User: The target is quercetin 2,3-dioxygenase from Bacillota.

Target sequence: MNILKNELPKDKTPYVIENGEGDHYIWNKQVYTIIATNQSTGNLFEVITITGAMNESFPMHLHKNMYESLLVTEGVVDIQLEKDIITLTRGDYILIPPGIVHKYVMKAHRTKILSYVVNGSAVDIYKALGVPYNHSKHPSYIEETYSLNKQEYRI

Starting minibinder: MSLKDSIRLVNLHSAMPNGTLAKIAAAARKGEDAEDVLEKYVSEDSKKDFFKINPEVTKEEFLEFFKEVMEFLK

Co-folded model of the target and the binder:
Amino acid sequence: MNILKNELPKDKTPYVIENGEGDHYIWNKQVYTIIATNQSTGNLFEVITITGAMNESFPMHLHKNMYESLLVTEGVVDIQLEKDIITLTRGDYILIPPGIVHKYVMKAHRTKILSYVVNGSAVDIYKALGVPYNHSKHPSYIEETYSLNKQEYRI
Amino acid sequence: MSLKDSIRLVNLHSAMPNGTLAKIAAAARKGEDAEDVLEKYVSEDSKKDFFKINPEVTKEEFLEFFKEVMEFLK
Repeated sequence: MNILKNELPKDKTPYVIENGEGDHYIWNKQVYTIIATNQSTGNLFEVITITGAMNESFPMHLHKNMYESLLVTEGVVDIQLEKDIITLTRGDYILIPPGIVHKYVMKAHRTKILSYVVNGSAVDIYKALGVPYNHSKHPSYIEETYSLNKQEYRI
Repeated sequence: MSLKDSIRLVNLHSAMPNGTLAKIAAAARKGEDAEDVLEKYVSEDSKKDFFKINPEVTKEEFLEFFKEVMEFLK
């Protein structure tokens, strides 16, 4: 069986991205890890994990066409909508349709979110803004990532 | 780019169709004029969505921001 490990395929091949592996980009004190791209999924969806610490956040924004699913895999996240703050913990899920203004704020020391997106691309913006983080310096937690010089990673 | 401009780029990207940022980057690498690129690739609808999220940004400030984006994407 030809199963790729910790690599995105060039063709229709099953693959595994182990926890802590994948292509990492550091931006705004968080690690964005690419798990699936439109290229690896037949242009159908993308999957990214987001790892961070207490009070780290993503800016208020909306998606014109993209549906975004967020699943909390570790820690606690507040999702801020126009009129509501919704607290999610491990295992909790929210779907954010296009046109809904939102942000998140991490509310636990170690927080990890899986972002599943359809009809758009999240990978493009993280590749544009983030600083690539090579595998040999791959931290398991945001504390290890935070030890990296923040100024070197602002581009 | 500053954190402030990075956040604005997130908002602009989110307001544009998939693939638009790559086209802008390619135009920047070719040395195309920022105002021409803006007119060609950033629709009025996308600008409306951007200003909805960033109401403090003036039209003049948006153009300066877009020039910074093009320089960044080269």

Advisor: All structures and binding outcomes here are computed predictions that only experiments could confirm.

User: What does the binder mutation Met1→Gln do?

Advisor: The variant is inferior by the score, so the starting design remains the incumbent. Met1 lies in the binder's terminal loop with no stable target contact, and with Gln the complex cannot be modelled reliably. The contacts do not explain why.

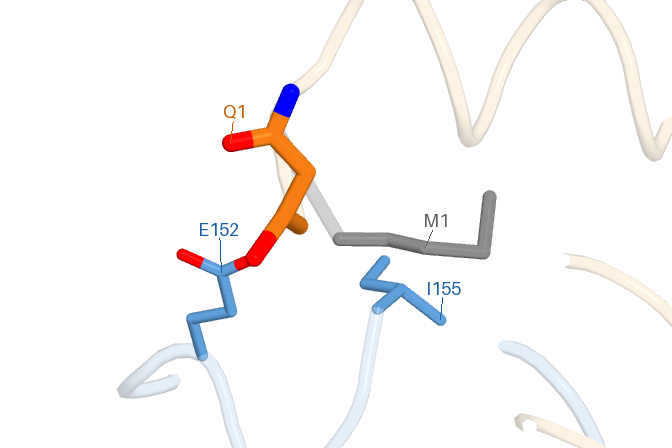
Met1→Gln near target Glu152 and Ile155, with the old side chain gray, the new one orange and target residues blue. Here and below, any dashes link polar atoms that lie close in one sampled model; the text counts only contacts that most of the models share.

User: What about Ser6→Trp in helix 1?

Advisor: The modelled interaction gets much weaker. Ser6 rests against target Trp27, whereas the variant has no dependable binding position. A bulky indole probably does not fit where the small serine sits.

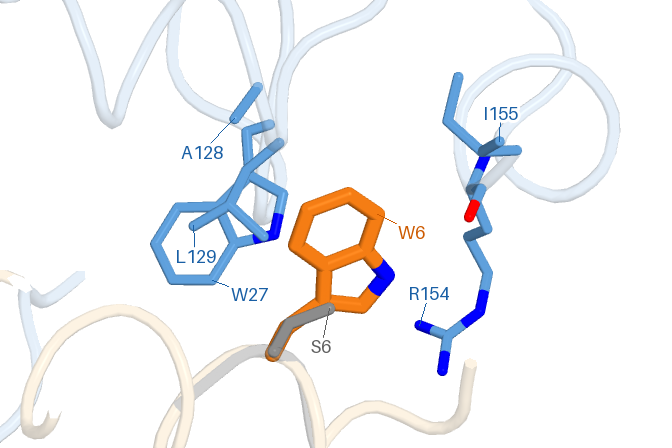
Ser6→Trp overlaid on the incumbent's pose, with target Trp27, Ala128 and Leu129.

User: And Ser6→Met, Ile7→Met and Val10→Leu together?

Advisor: This variant is far inferior by the score. In the incumbent, these helix 1 residues meet a largely nonpolar target patch: Ser6 touches Trp27, Ile7 touches Pro59, and Val10 touches Phe58, His61 and Ile125. The variant cannot be placed with confidence. Crowding is plausible, but no single mutation can be blamed.

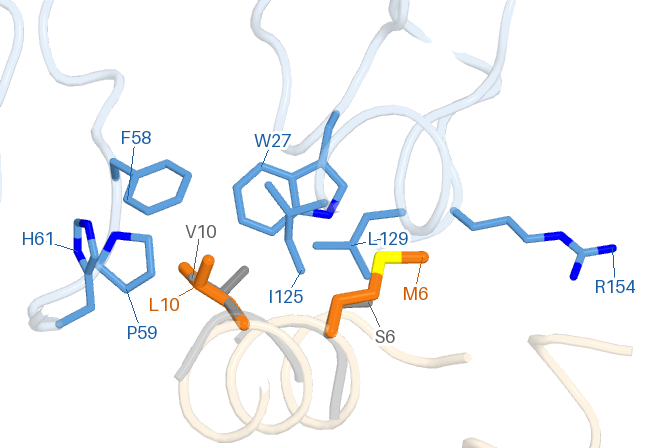
Val10→Leu and Ser6→Met, with target Trp27, Phe58, His61 and Ile125.

User: How do Ser14→Val, Gly19→Asn and Asp45→Asn fare?

Advisor: Together they make the modelled interaction much weaker. Ser14 in helix 1 lies against target His63 and hydrogen-bonds to the backbone of target Leu62 and Lys64. Loop residue Gly19 grazes target Asp124, and Asp45 in helix 4 forms a salt bridge with target Lys64. No reliable pose emerges for the variant. Branching at 14 or the lost charge at 45 could contribute, but the effects are not separated.

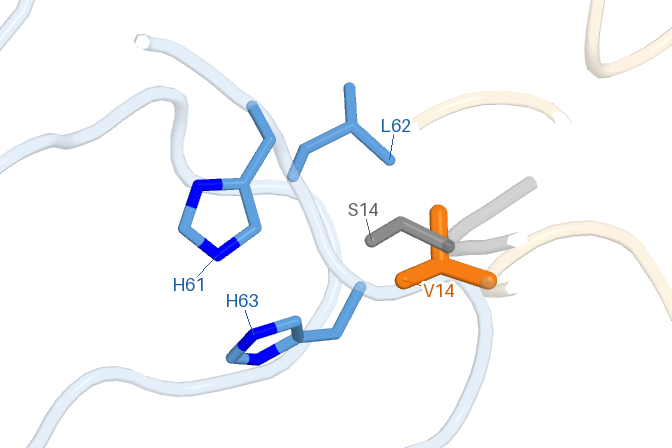
Ser14→Val beside target His61, Leu62 and His63.

User: What about Ser14→Ile alone?

Advisor: By the score, it is far inferior, and the starting design is still the incumbent. Serine's close approach to the target backbone gives way to an uncertain placement, suggesting too little room for a branched side chain.

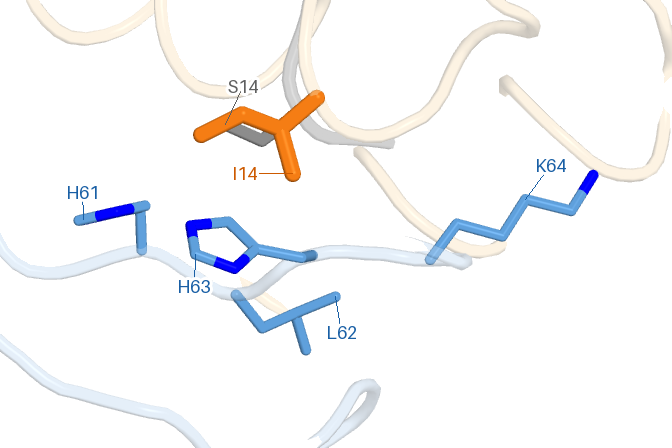
Ser14→Ile beside the target stretch from His61 to Lys64.

User: What happens with Asn18→Leu, in the loop after helix 1?

Advisor: The modelled interaction is essentially unchanged, and the mutation is not kept. Asn18 touches target Gly120. Leucine touches both that residue and target Ser121, while binder Asn11 gains contact with target His61, but these additions bring no evident benefit.

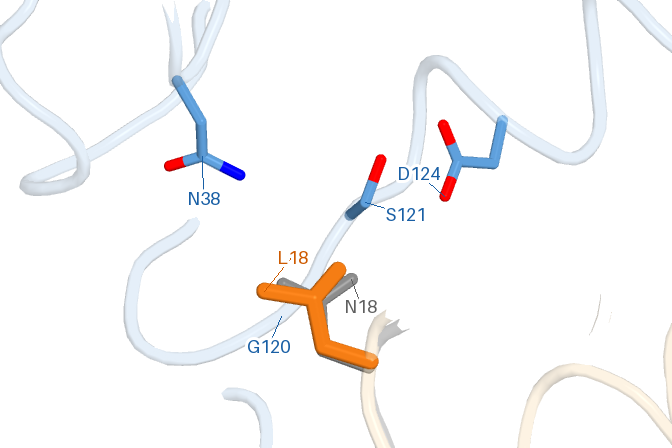
Asn18→Leu with target Gly120, Ser121 and Asp124.

User: And Asn11→Gln in helix 1?

Advisor: The modelled interaction gets much stronger, and this variant becomes the incumbent. Asn11 only brushes target Met60 and His61, whereas glutamine hydrogen-bonds to the Met60 backbone. Its extra methylene probably brings the amide within reach. The binder also shifts: its Ser6 gains a hydrogen bond to target Trp27 and contact with target Leu129, its Val10 trades target His61 for Trp27, and its Asn18 leaves target Gly120.

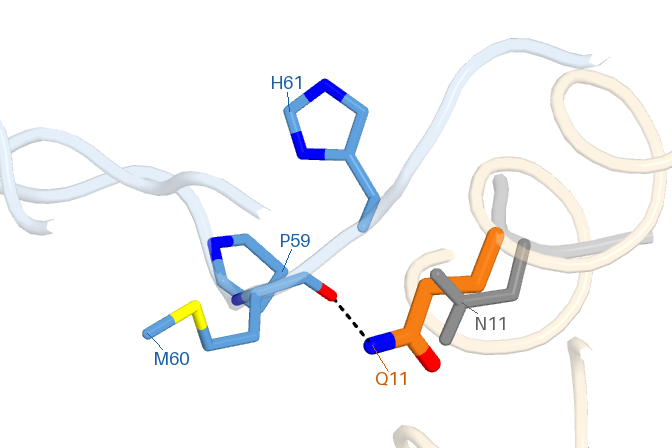
Asn11→Gln with target Pro59, Met60 and His61.

User: On that background, what do Leu3→Glu, Ala15→Leu and Lys74→Gln do?

Advisor: The combination is far inferior by the score and is dropped. In helix 1, Leu3 sits against target Trp27 and Asn28, while glutamate only skims Asn28. Ala15 scarcely reaches target Leu62 and Lys64, while leucine presses on Leu62. Terminal position 74 has no lasting contact either way. Binder Val10 and Asn18 gain target Ile125 and Gly120 respectively, but binder Pro17 and Asn18 lose their hold on target Lys64 and Asn65. The larger residue at 15 might displace that loop, though this variant does not isolate the cause.

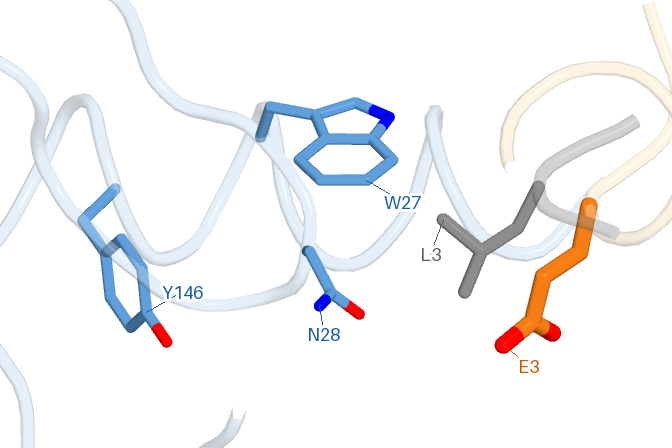
Leu3→Glu with target Trp27, Asn28 and Tyr146.

User: How does Val10→Met compare?

Advisor: It is superior by the score and joins Gln11 in the incumbent. Valine touches target Trp27 and Phe58; methionine keeps both and adds target Pro59, His61 and Ile125. Its long, flexible, nonpolar chain seems to fill this pocket better, even though binder Leu9 loses target Ile125 and binder His13 loses its hydrogen bond to the target Ser121 backbone.

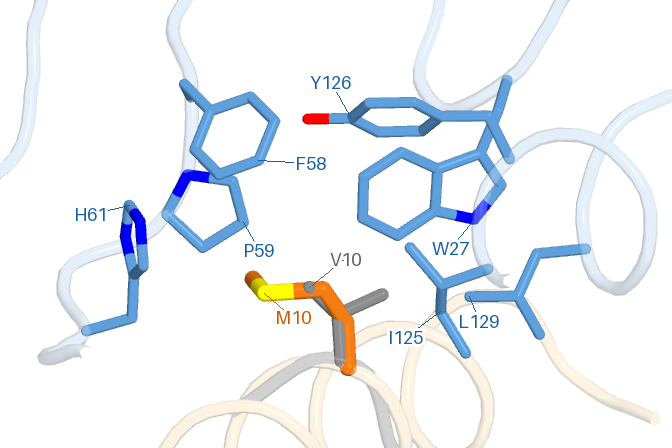
Val10→Met among target Trp27, Phe58, Pro59, His61 and Ile125.

User: What about Gln11→Glu?

Advisor: The modelled interaction becomes much weaker, so Gln11 stays. Glutamate gives up the bond to the target Met60 backbone, instead touching target His61 and bonding to the target Leu62 backbone. The pose shifts: binder Leu3 moves from target Asn28 to Trp27 and Pro59, and binder Leu9 regains target Ile125, while target Trp27 loses its hydrogen bond with binder Ser6 and its contact with binder Ile7. A carboxylate cannot donate a hydrogen bond as an amide does, which may be why equal length is not enough.

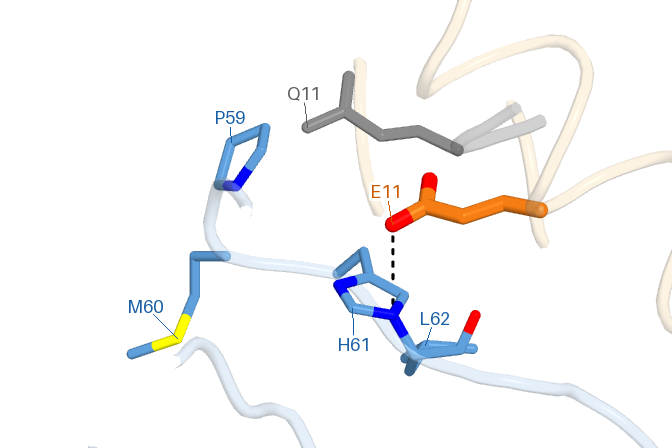
Gln11→Glu with target Met60, His61 and Leu62.

User: And Ser14→Ala?

Advisor: The score is about level, and the incumbent keeps serine. Both residues touch target His63 and make a backbone-to-backbone hydrogen bond with target Lys64. Alongside the isoleucine and valine variants, this suggests that small size matters more here than the hydroxyl.

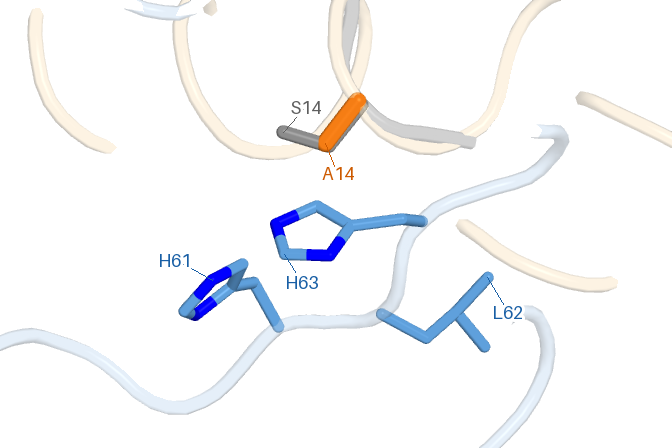
Ser14→Ala beside target His61, Leu62 and His63.

User: What comes of Ile7→Tyr, Asp45→Thr and Lys52→Ile?

Advisor: The modelled interaction gets weaker, and none is kept. Tyrosine preserves Ile7's contacts with target Trp27 and Pro59 and adds packing and a hydrogen bond with target Asn28. In helix 4, however, Thr45 loses the salt bridge to target Lys64, and Ile52 loses the one to target Glu82. Binder His13 regains its bond to target Ser121, but binder Pro17, Asn18 and Ile53 lose packing against target Lys64, Asn65 and Met60 respectively. The lost charge pairs may outweigh the gains, although the individual effects are unknown.

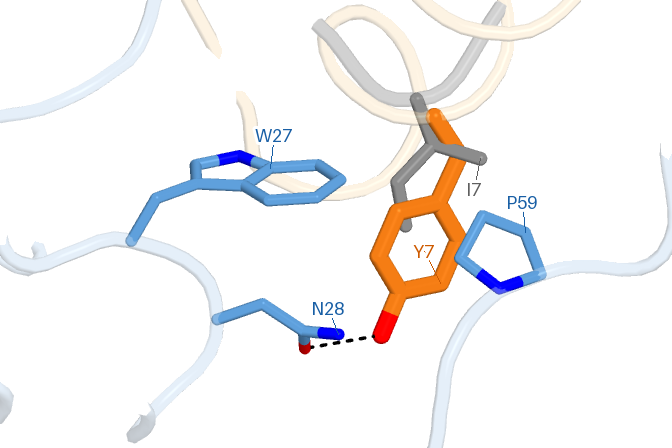
Ile7→Tyr with target Trp27, Asn28 and Pro59.

User: How about Leu3→Asp, His13→Asp and Phe51→Tyr?

Advisor: This variant is superior by the score, and all three mutations enter the incumbent. Position 3 loses its contact with target Asn28, Asp13 in helix 1 lies against target Ile125 just as histidine does, and position 51 in helix 4 has no persistent target contact before or after. Binder Lys52 gains target Val101, while binder Ser6 loses target Leu129. These small changes neither explain the improvement nor single out a mutation.

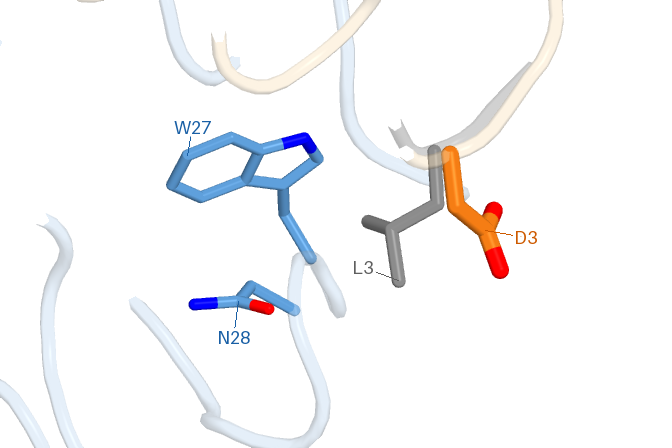
Leu3→Asp with target Trp27 and Asn28.

User: What does Ala15→Asp do?

Advisor: It makes the modelled interaction much weaker, so alanine stays. Ala15 lies at the very edge of contact with target Leu62 and Lys64, and with aspartate the binder's placement becomes unreliable. Since the variant containing Leu15 also fares badly, limited space is a possible reason, perhaps compounded here by a charge beside the target's leucine.

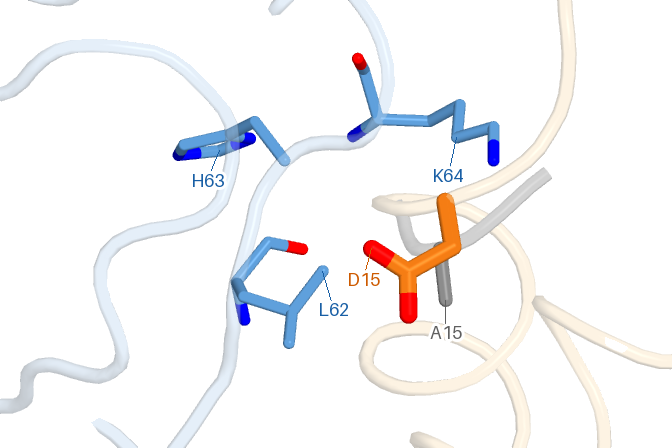
Ala15→Asp overlaid on the incumbent's pose, with target Leu62, His63 and Lys64.

User: And Gln11→Gly?

Advisor: The variant is far inferior by the score and is discarded. Glycine has no side chain to reach the target Met60 backbone, and no convincing complex is predicted. Losing that hydrogen bond is a likely cause, and glycine may also loosen the helix.

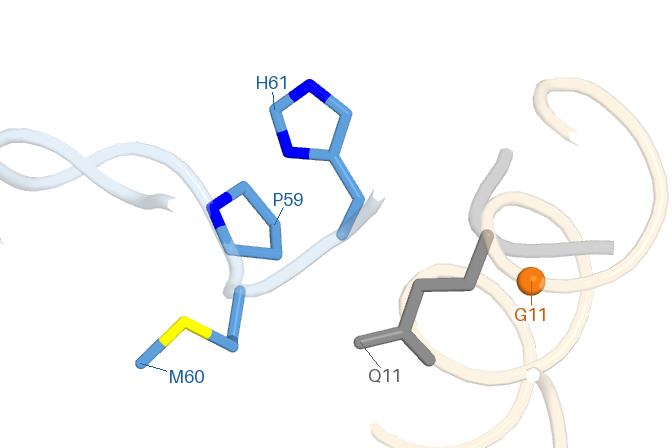
Gln11→Gly overlaid on the incumbent's pose, with target Pro59, Met60 and His61.

User: What about Phe72→Trp in helix 5?

Advisor: The modelled interaction stays about the same, so Phe72 remains. Phenylalanine touches target Leu129, and tryptophan covers target Ala128 as well. Binder Leu9 loses its own contact with Leu129, so the gain and loss may cancel.

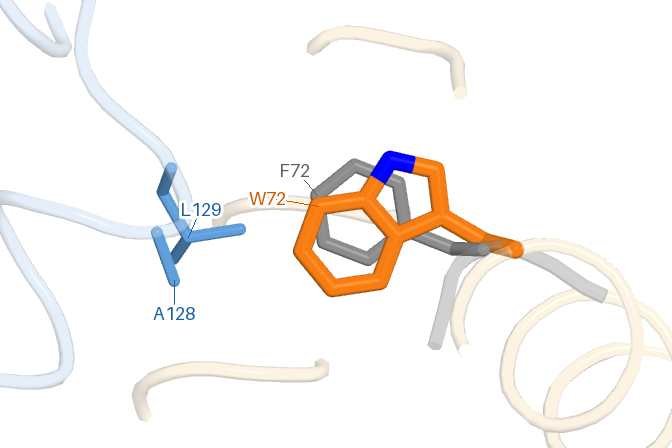
Phe72→Trp with target Ala128 and Leu129.

User: Which design is best overall, and what does this target want from a binder?

Advisor: The best carries Leu3→Asp, Val10→Met, Asn11→Gln, His13→Asp and Phe51→Tyr. It is far superior to the start by the score, and its interface is predicted with confidence.

Final sequence: MSDKDSIRLMQLDSAMPNGTLAKIAAAARKGEDAEDVLEKYVSEDSKKDFYKINPEVTKEEFLEFFKEVMEFLK

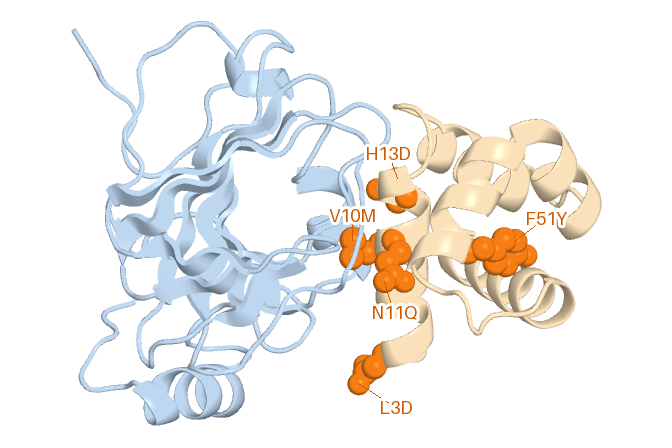
The final complex, with the target pale blue, the binder pale orange and side chains that differ from the start as orange spheres.

The predictions favor an interface built on binder helix 1. The clearest preferences are a flexible nonpolar methionine at 10, among target Trp27, Phe58, Pro59, His61 and Ile125, and a neutral amide at 11 long enough to reach the target Met60 backbone. Small residues appear to suit the positions around them: serine at 6 beside target Trp27, serine or alanine at 14 against the target loop, and alanine at 15.

Other contacts support the model, though their individual value is less certain. Nonpolar binder Ile7 meets target Trp27 and Pro59, binder Leu9 and Phe72 meet target Leu129, and binder Ile53 meets target Met60, His61 and Val101. Binder Pro17 and Asp49 rest on target Lys64 and Leu62 respectively, binder Asn18 hydrogen-bonds to target Asn65 and Asn119, and positively charged binder Lys52 pairs with target Glu82.

The predictions argue against tryptophan at 6, a shorter or acidic residue at 11, branching at 14, aspartate at 15, glutamine at 1 and, more tentatively, removing the helix 4 salt bridges. Extra nonpolar surface at 18 or 72 brings no predicted gain in binding.